Changing a nanobody against excinuclease ABC subunit C

The nanobody covered a patch of strand, loop and helix on a bacterial excinuclease ABC subunit C, a DNA repair protein. All structures and binding effects here are model predictions, and experiments might show something different.

Target sequence: MFYVYILQSQKDKGLYIGYTNNLKKRIKEHQSGQVFATKGRSPMKLIHYQGFLSQKDALETEKYLKTTRGWERIHRMLNNTLK

Starting nanobody: QVQLQESGGGSVQAGGSLKLSCAASGRTFSIKTWGWFRQAPGQDREFVATIFSTGSTNYADSVKGRFTISRDNAKNTGYLQMNSLKPEDTAVYYCAANDFNVGGDESQYHYWGQGTQVTVSS

Predicted structure:
Amino acid sequence: MFYVYILQSQKDKGLYIGYTNNLKKRIKEHQSGQVFATKGRSPMKLIHYQGFLSQKDALETEKYLKTTRGWERIHRMLNNTLK
Amino acid sequence: QVQLQESGGGSVQAGGSLKLSCAASGRTFSIKTWGWFRQAPGQDREFVATIFSTGSTNYADSVKGRFTISRDNAKNTGYLQMNSLKPEDTAVYYCAANDFNVGGDESQYHYWGQGTQVTVSS
């Protein structure tokens, strides 16, 4: 199973969108400061994830969510979380 | 689409200062996140700094205290003030931006500039 996940920084309120084949391990890495890209933005809160059987579908979804259209979808989908 | 153009690069002696600018242009744009990255010859591109629409900033440890990222929303421009420059800061500097509040490593940014050379001599 392949995952696309969304974290929200509690410091800056911005998002981080990532891909992993081991969601629990990857989230722990972010939260323990082991991920360079997010360690200065802690705490990072997991607000959404999607699971895929196809790695290609997961990677394409990650790429899509990192666009203006994907961001609009995220806000529609997570309207209550991102208020 | 948004296009980014860096300026302000050049050569300077160690201990000197430079200010990089990144101008965003396009039909409709409202930049939410600015980022700066750099790439030395033979190295991977590395994160330098980011600024979010909230004004919150993050810096790489190697530049913290020496570099300051800022933005001018009226001019749709991002800046990187680089003080106390060292030869190790020699690289091509790239600005990156999103019209949404997503940032972090280089994989998070949708729009990129073409780069500007910064050379710091001993």

Residues are numbered sequentially along each chain, without an antibody numbering scheme. Target residues are labelled as such, and all others belong to the nanobody. Each step was made on, and compared with, the best design so far, called the working design.

Step 1. Val102Gln and Gln108Val altered CDR3. Val102 had packed on target Leu15 and Ile17, while Gln108 lay against target Tyr16 and hydrogen-bonded to the Ile17 backbone. The predicted effect was strongly negative, and no reliable binding arrangement emerged. Either putting a polar group on a hydrophobic patch or removing the glutamine's bonding amide could have been responsible.

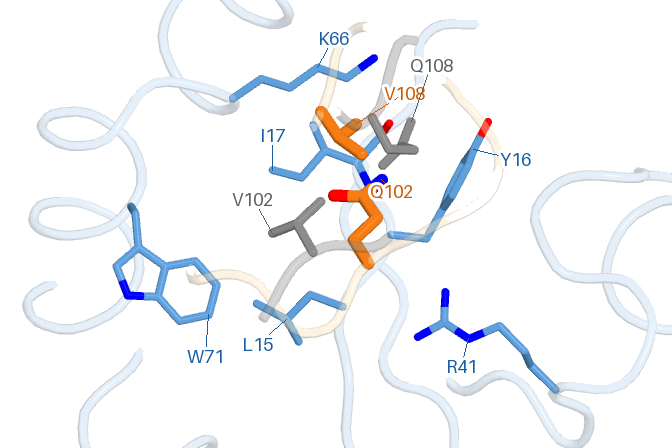
Val102Gln and Gln108Val near target Leu15, Tyr16 and Ile17, with old side chains gray, new ones orange and target residues blue. Here and below, any dashes link polar atoms that lie close in one sampled model; the text counts only contacts that most of the models share.

Step 2. Asn101Asp added a negative charge to a CDR3 residue whose backbone hydrogen-bonded to that of target Leu15. The change was predicted to be helpful and entered the working design. That bond remained, while Phe100 lost its packing on target Lys66 and Thr67, and Ser107 lost a backbone bond to Lys66. These contacts did not explain the gain.

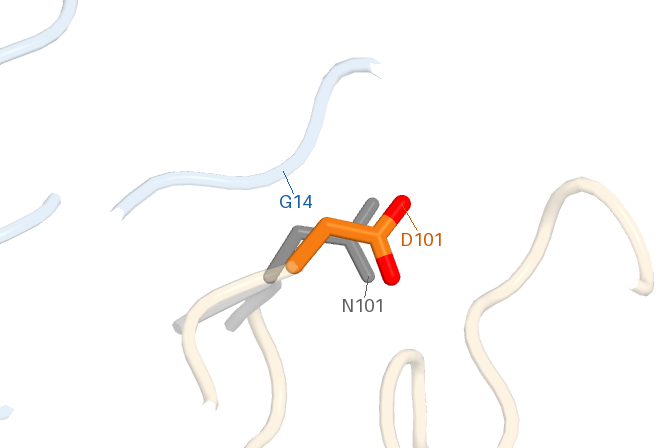
Asn101Asp beside target Gly14.

Step 3. Asn58Tyr in CDR2 came with Gly103Phe and His110Pro in CDR3. Asn58 had touched target Gly40, Gly103 had made backbone bonds to target Leu15 and Arg41, and His110 had rested on target Thr67 and Trp71. The set was predicted to be very harmful. Tyr58 reached target Asp12 and Arg41, Phe103 pressed against target Gly14, Tyr16, Met44 and their neighbours, and Pro110 made only glancing contact. Asp61 lost its salt bridge to target Lys39, and Asp99 its bond to target Thr68, so fitting the new bulk may have displaced the nanobody.

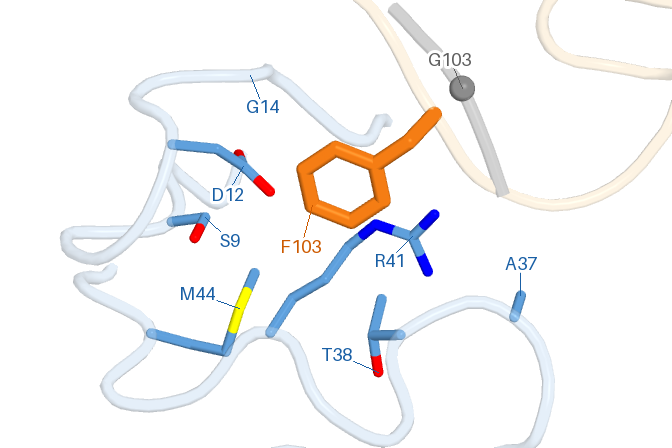
Gly103Phe among target Ser9, Gly14, Thr38, Arg41 and Met44.

Step 4. Gly103Phe was tested alone, replacing the glycine that bonded to target Leu15 and Arg41. Its predicted effect was strongly negative, with no dependable placement of the nanobody. The loop probably had too little room for a ring here, and this change could have been enough to spoil step 3.

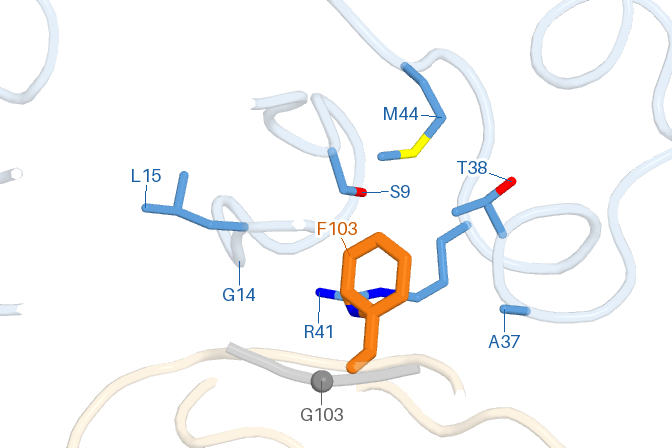
Gly103Phe near target Gly14, Leu15, Arg41 and Met44.

Step 5. Thr57Ala shortened a CDR2 residue that only brushed target Lys11. It was predicted to be harmless but no improvement, and was not kept. Alanine was just as peripheral, suggesting that the threonine contributed little.

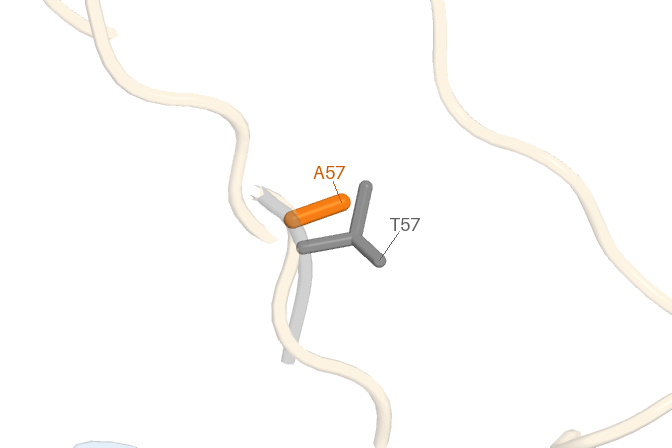
Thr57Ala, with no target residue near enough to draw.

Step 6. Thr54Glu, Asp101Ser and His110Tyr were combined. Thr54 had grazed target Asp12, Asp101 had bonded to the target Leu15 backbone, and His110 had packed on target Thr67 and Trp71. Together they had a large negative predicted effect. Glu54 stayed marginal and Ser101 kept the backbone bond, but Tyr110 no longer packed on Trp71. That loss, the charge removed at 101 or an acid placed near Asp12 might each have contributed.

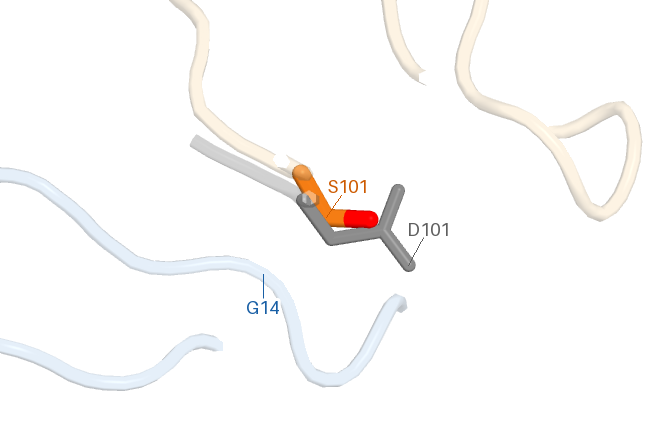
Asp101Ser beside target Gly14.

Step 7. Phe52Asn, Asp99Gln and His110Pro came next. Phe52 had lain against target Asp12 and Arg41, Asp99 had hydrogen-bonded to target Thr68, and His110 had covered target Thr67 and Trp71. The predicted effect was positive, and all three were carried forward. Asn52 bonded to the Asp12 backbone, Gln99 made only light contact and Pro110 packed on Trp71. Gln108 gained a backbone bond to Trp71, although Ser56, Asn58 and Val102 lost some packing. Proline may have steadied the loop, but its contribution was not isolated.

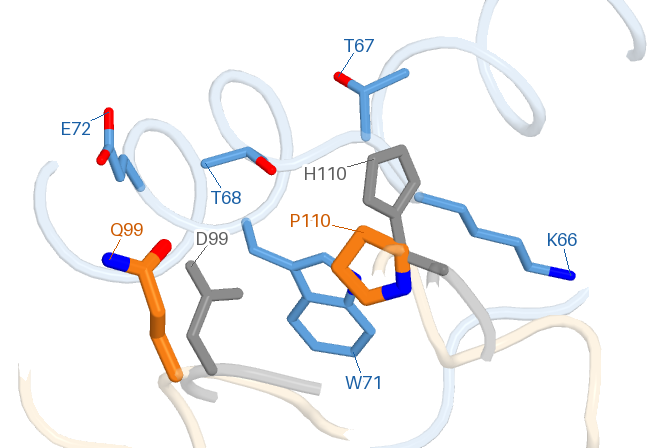
His110Pro and Asp99Gln near target Thr67, Thr68, Trp71 and Glu72.

Step 8. Asn58Tyr was paired with Tyr111Arg. Asn58 by now had no consistent target contact, while Tyr111 packed on and hydrogen-bonded to target Thr68. The pair was predicted to be helpful and joined the working design. Arg111 preserved both interactions, and Pro110 gained packing on Thr68. Tyr58 hydrogen-bonded to target Asp12 and packed against it and Arg41, plausibly because its long ring and hydroxyl spanned a gap that asparagine could not.

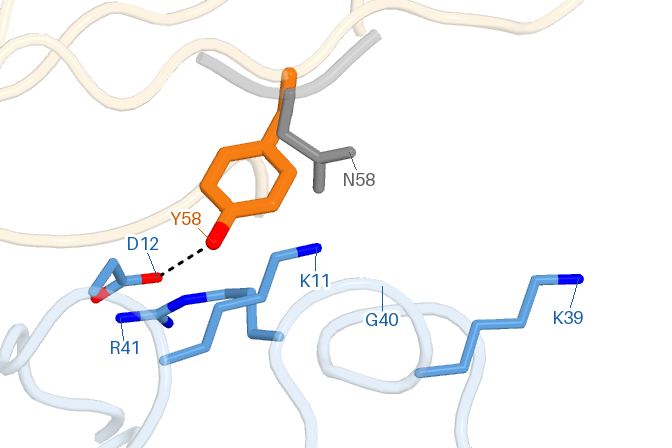
Asn58Tyr near target Asp12, Gly40 and Arg41.

Step 9. Asp105Phe replaced a CDR3 acid that nestled against target Tyr16 and Ala37. It was predicted to be very harmful, leaving no credible complex. Although those neighbours could suit a hydrophobic group, the site probably needed something smaller or more polar.

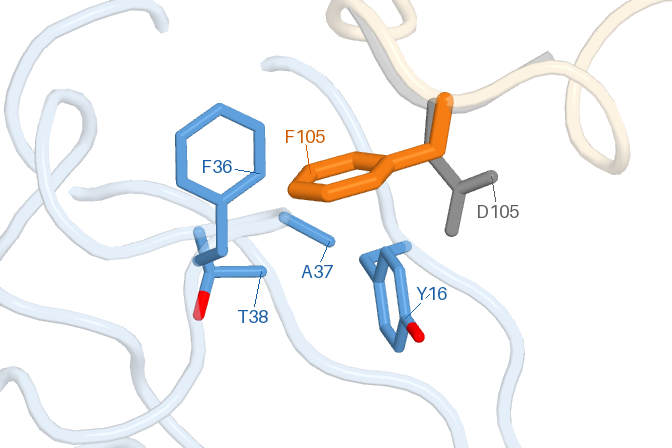
Asp105Phe overlaid on the earlier design's pose, near target Tyr16, Phe36 and Ala37.

Step 10. Tyr58Phe, Asn98Ala and Phe100Val trimmed three side chains. Tyr58 had engaged target Asp12 and Arg41, Asn98 had touched target Trp71, and Phe100 had spread over target Trp71, Glu72 and His75. The predicted effect was sharply negative, and the nanobody found no trustworthy position. Losing the hydroxyl at 58, the cover over Trp71 or both could have accounted for this.

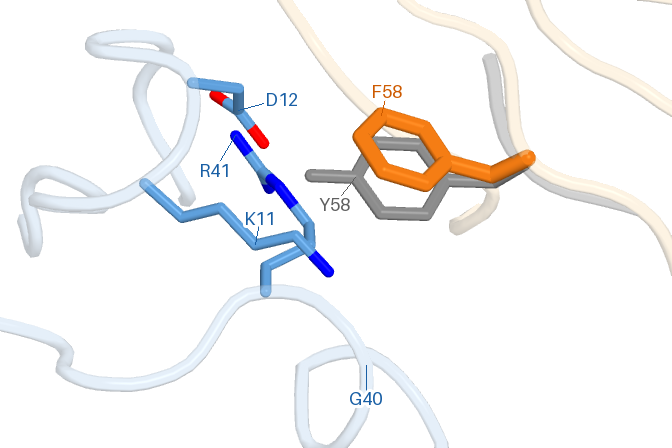
Tyr58Phe overlaid on the earlier design's pose, near target Asp12 and Arg41.

Step 11. Thr54His and Tyr58Trp enlarged two CDR2 residues, the first barely reaching target Asp12 and the second bonded to it and packed on target Arg41. This pair was predicted to be harmful. His54 remained at the fringe, while Trp58 touched Asp12 but lost the hydrogen bond and the Arg41 contact, the likelier cause of the decline.

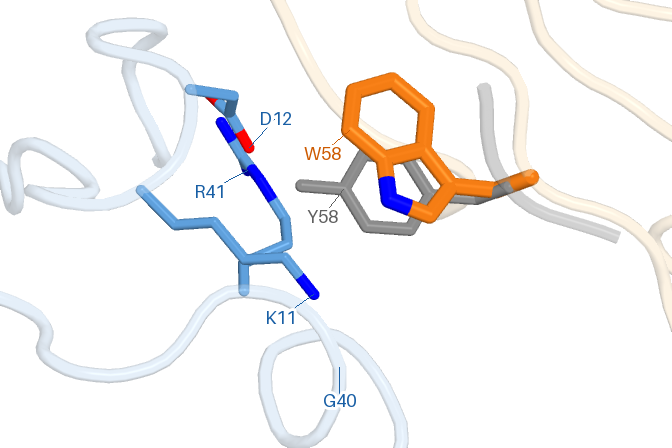
Tyr58Trp near target Asp12 and Arg41.

Step 12. Tyr58Asn and Asp101Glu altered the residues that held target Asp12 and Arg41 and the target Leu15 backbone, respectively. Their predicted effect was negative. Glu101 retained the backbone bond, whereas Asn58 made no lasting contact. This again pointed to tyrosine's value, though the longer acid may also have carried a cost.

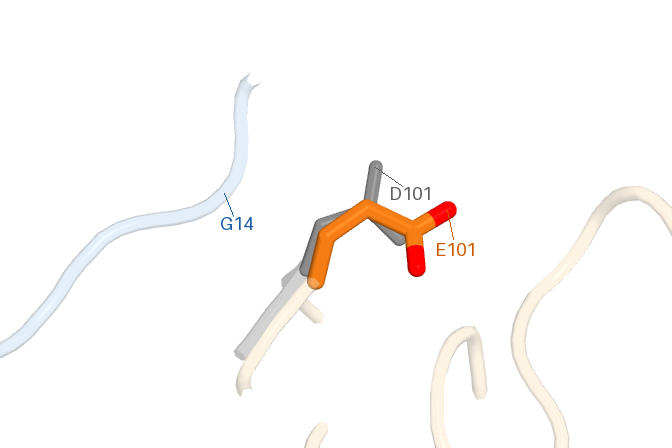
Asp101Glu beside target Gly14.

Step 13. Phe100Gly accompanied Gln108Leu. Phe100 had covered target Trp71, Glu72 and His75, while Gln108 had packed on target Tyr16, Ile17 and Trp71 and hydrogen-bonded to the last two. The changes were predicted to be severely harmful, and no convincing complex formed. Glycine offered no packing surface and leucine no side-chain hydrogen bond, so either could have undermined the interface.

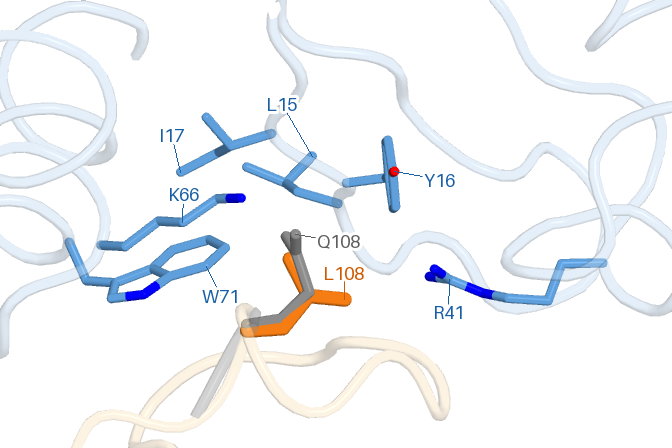
Gln108Leu overlaid on the earlier design's pose, near target Tyr16, Ile17 and Trp71.

Step 14. Arg111Asn shortened the residue that packed on and bonded to target Thr68. The predicted effect was neutral, and arginine stayed. Asn111 hardly reached Thr68, suggesting that this contact was dispensable and that Tyr58 mattered more in step 8.

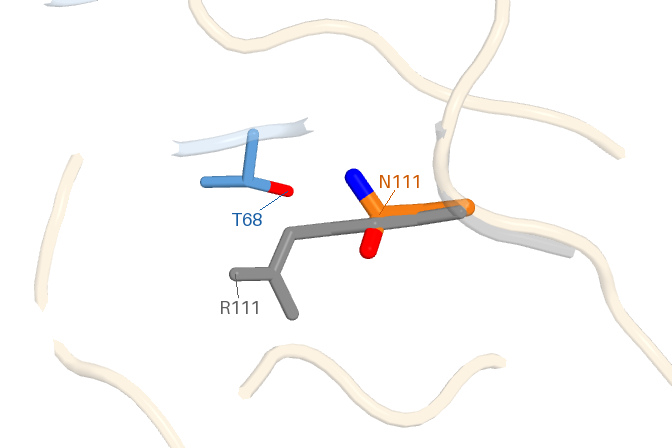
Arg111Asn beside target Thr68.

Step 15. Pro110Glu replaced the proline resting on target Thr67, Thr68 and Trp71. This single change had a strongly negative predicted effect and gave no reliable bound structure. A flexible, charged side chain probably sacrificed both the snug nonpolar contact and the restraint on the loop.

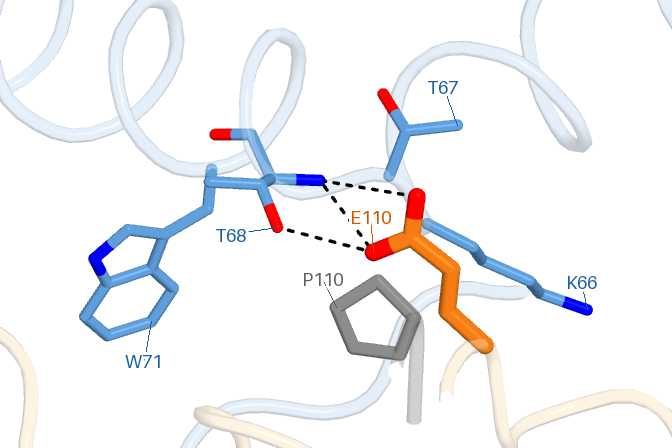
Pro110Glu near target Thr67, Thr68 and Trp71.

Step 16. Asn52Ile, Asp101Thr and Gly103Ser were made together. Asn52 and Asp101 had bonded to the backbone at target Asp12 and Leu15, respectively, while Gly103 now only skimmed target Leu15 and Arg41. The combination was predicted to be harmful. Ile52 traded its bond for packing, Thr101 and Ser103 both touched target Gly14 and bonded to Leu15, and Val102 gained a backbone bond to Arg41. However, Asp105 lost its packing on target Tyr16, and Gln108 its packing on target Trp71. The new contacts may have pulled the loop from more useful ones.

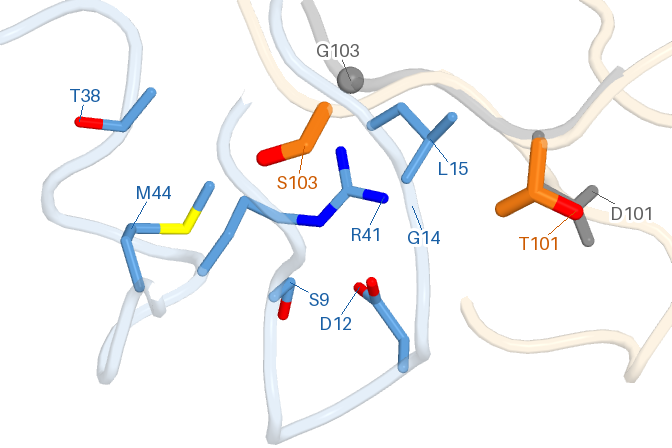
Gly103Ser and Asp101Thr near target Gly14, Leu15 and Arg41.

Step 17. Thr54Phe put a ring where threonine had scarcely met target Asp12. It was predicted to be harmless, without benefit, and was left out. Phe54 packed on target Lys13 while Ser107 lost packing on target Lys66, so the effects may have cancelled or both been minor.

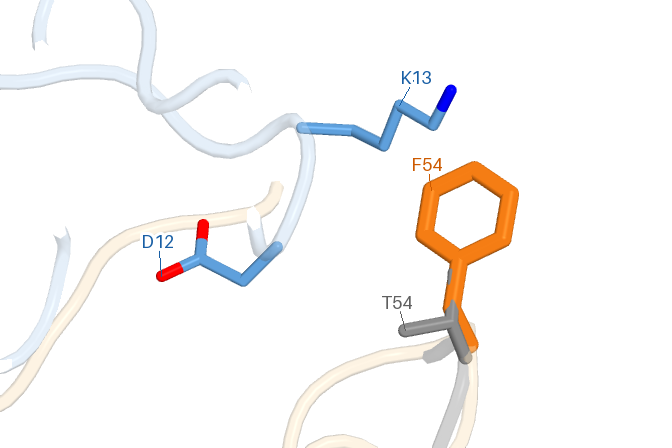
Thr54Phe near target Asp12 and Lys13.

Step 18. Phe29Leu in CDR1 was combined with Tyr58Asn and Phe100Trp. Phe29 had no regular target contact, Tyr58 held target Asp12 and Arg41, and Phe100 lay on target Trp71, Glu72 and His75. The predicted effect was negative. Neither Leu29 nor Asn58 engaged the target steadily, and Trp100 kept Trp71 and His75 but missed Glu72. Losing Tyr58 was a plausible cause, leaving tryptophan's own effect uncertain.

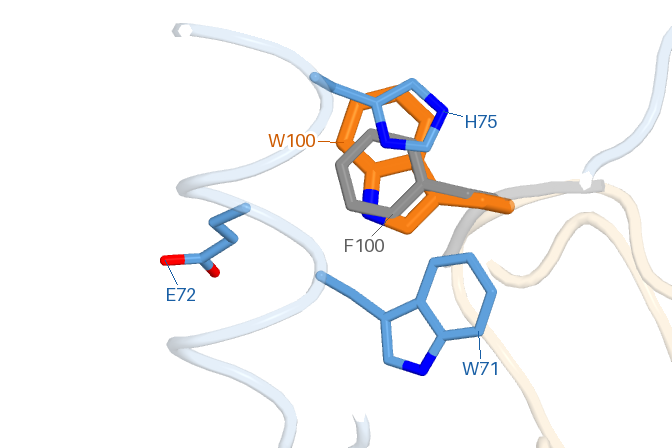
Phe100Trp near target Trp71, Glu72 and His75.

The best design overall was the one from step 8, carrying Phe52Asn, Asn58Tyr, Asp99Gln, Asn101Asp, His110Pro and Tyr111Arg. It was predicted to be far better than the start, with a confidently modelled interface in which Gln99 also hydrogen-bonded to target Glu72.

Final nanobody: QVQLQESGGGSVQAGGSLKLSCAASGRTFSIKTWGWFRQAPGQDREFVATINSTGSTYYADSVKGRFTISRDNAKNTGYLQMNSLKPEDTAVYYCAANQFDVGGDESQYPRWGQGTQVTVSS

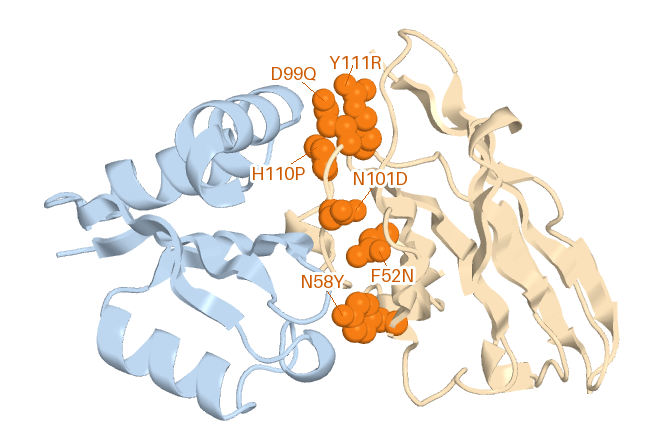
The final complex, with the target pale blue, the nanobody pale orange and side chains that differ from the start as orange spheres.

Against this target, the predictions favored a CDR3 that gripped both the Leu15 to Ile17 strand and the helix around Trp71. Aspartate at 101 suited the backbone pairing with the strand, Gln108 bridged strand and helix, and aromatic Phe100 and compact Pro110 packed on target Trp71, along with Asn98 and Val102. In CDR2, the favored design offered hydrogen bonds to target Asp12 from Asn52 and Tyr58, with the tyrosine ring lying on target Arg41. Support for positions 52, 58, 100 and 108 came only from combined changes, while 54, 57 and 111 each tolerated a single substitution. The clearest things to avoid were phenylalanine at 103 or 105, where glycine and aspartate fared much better, and glutamate at 110. The predictions also leaned against shrinking Phe100 or replacing Gln108 with a purely hydrophobic side chain.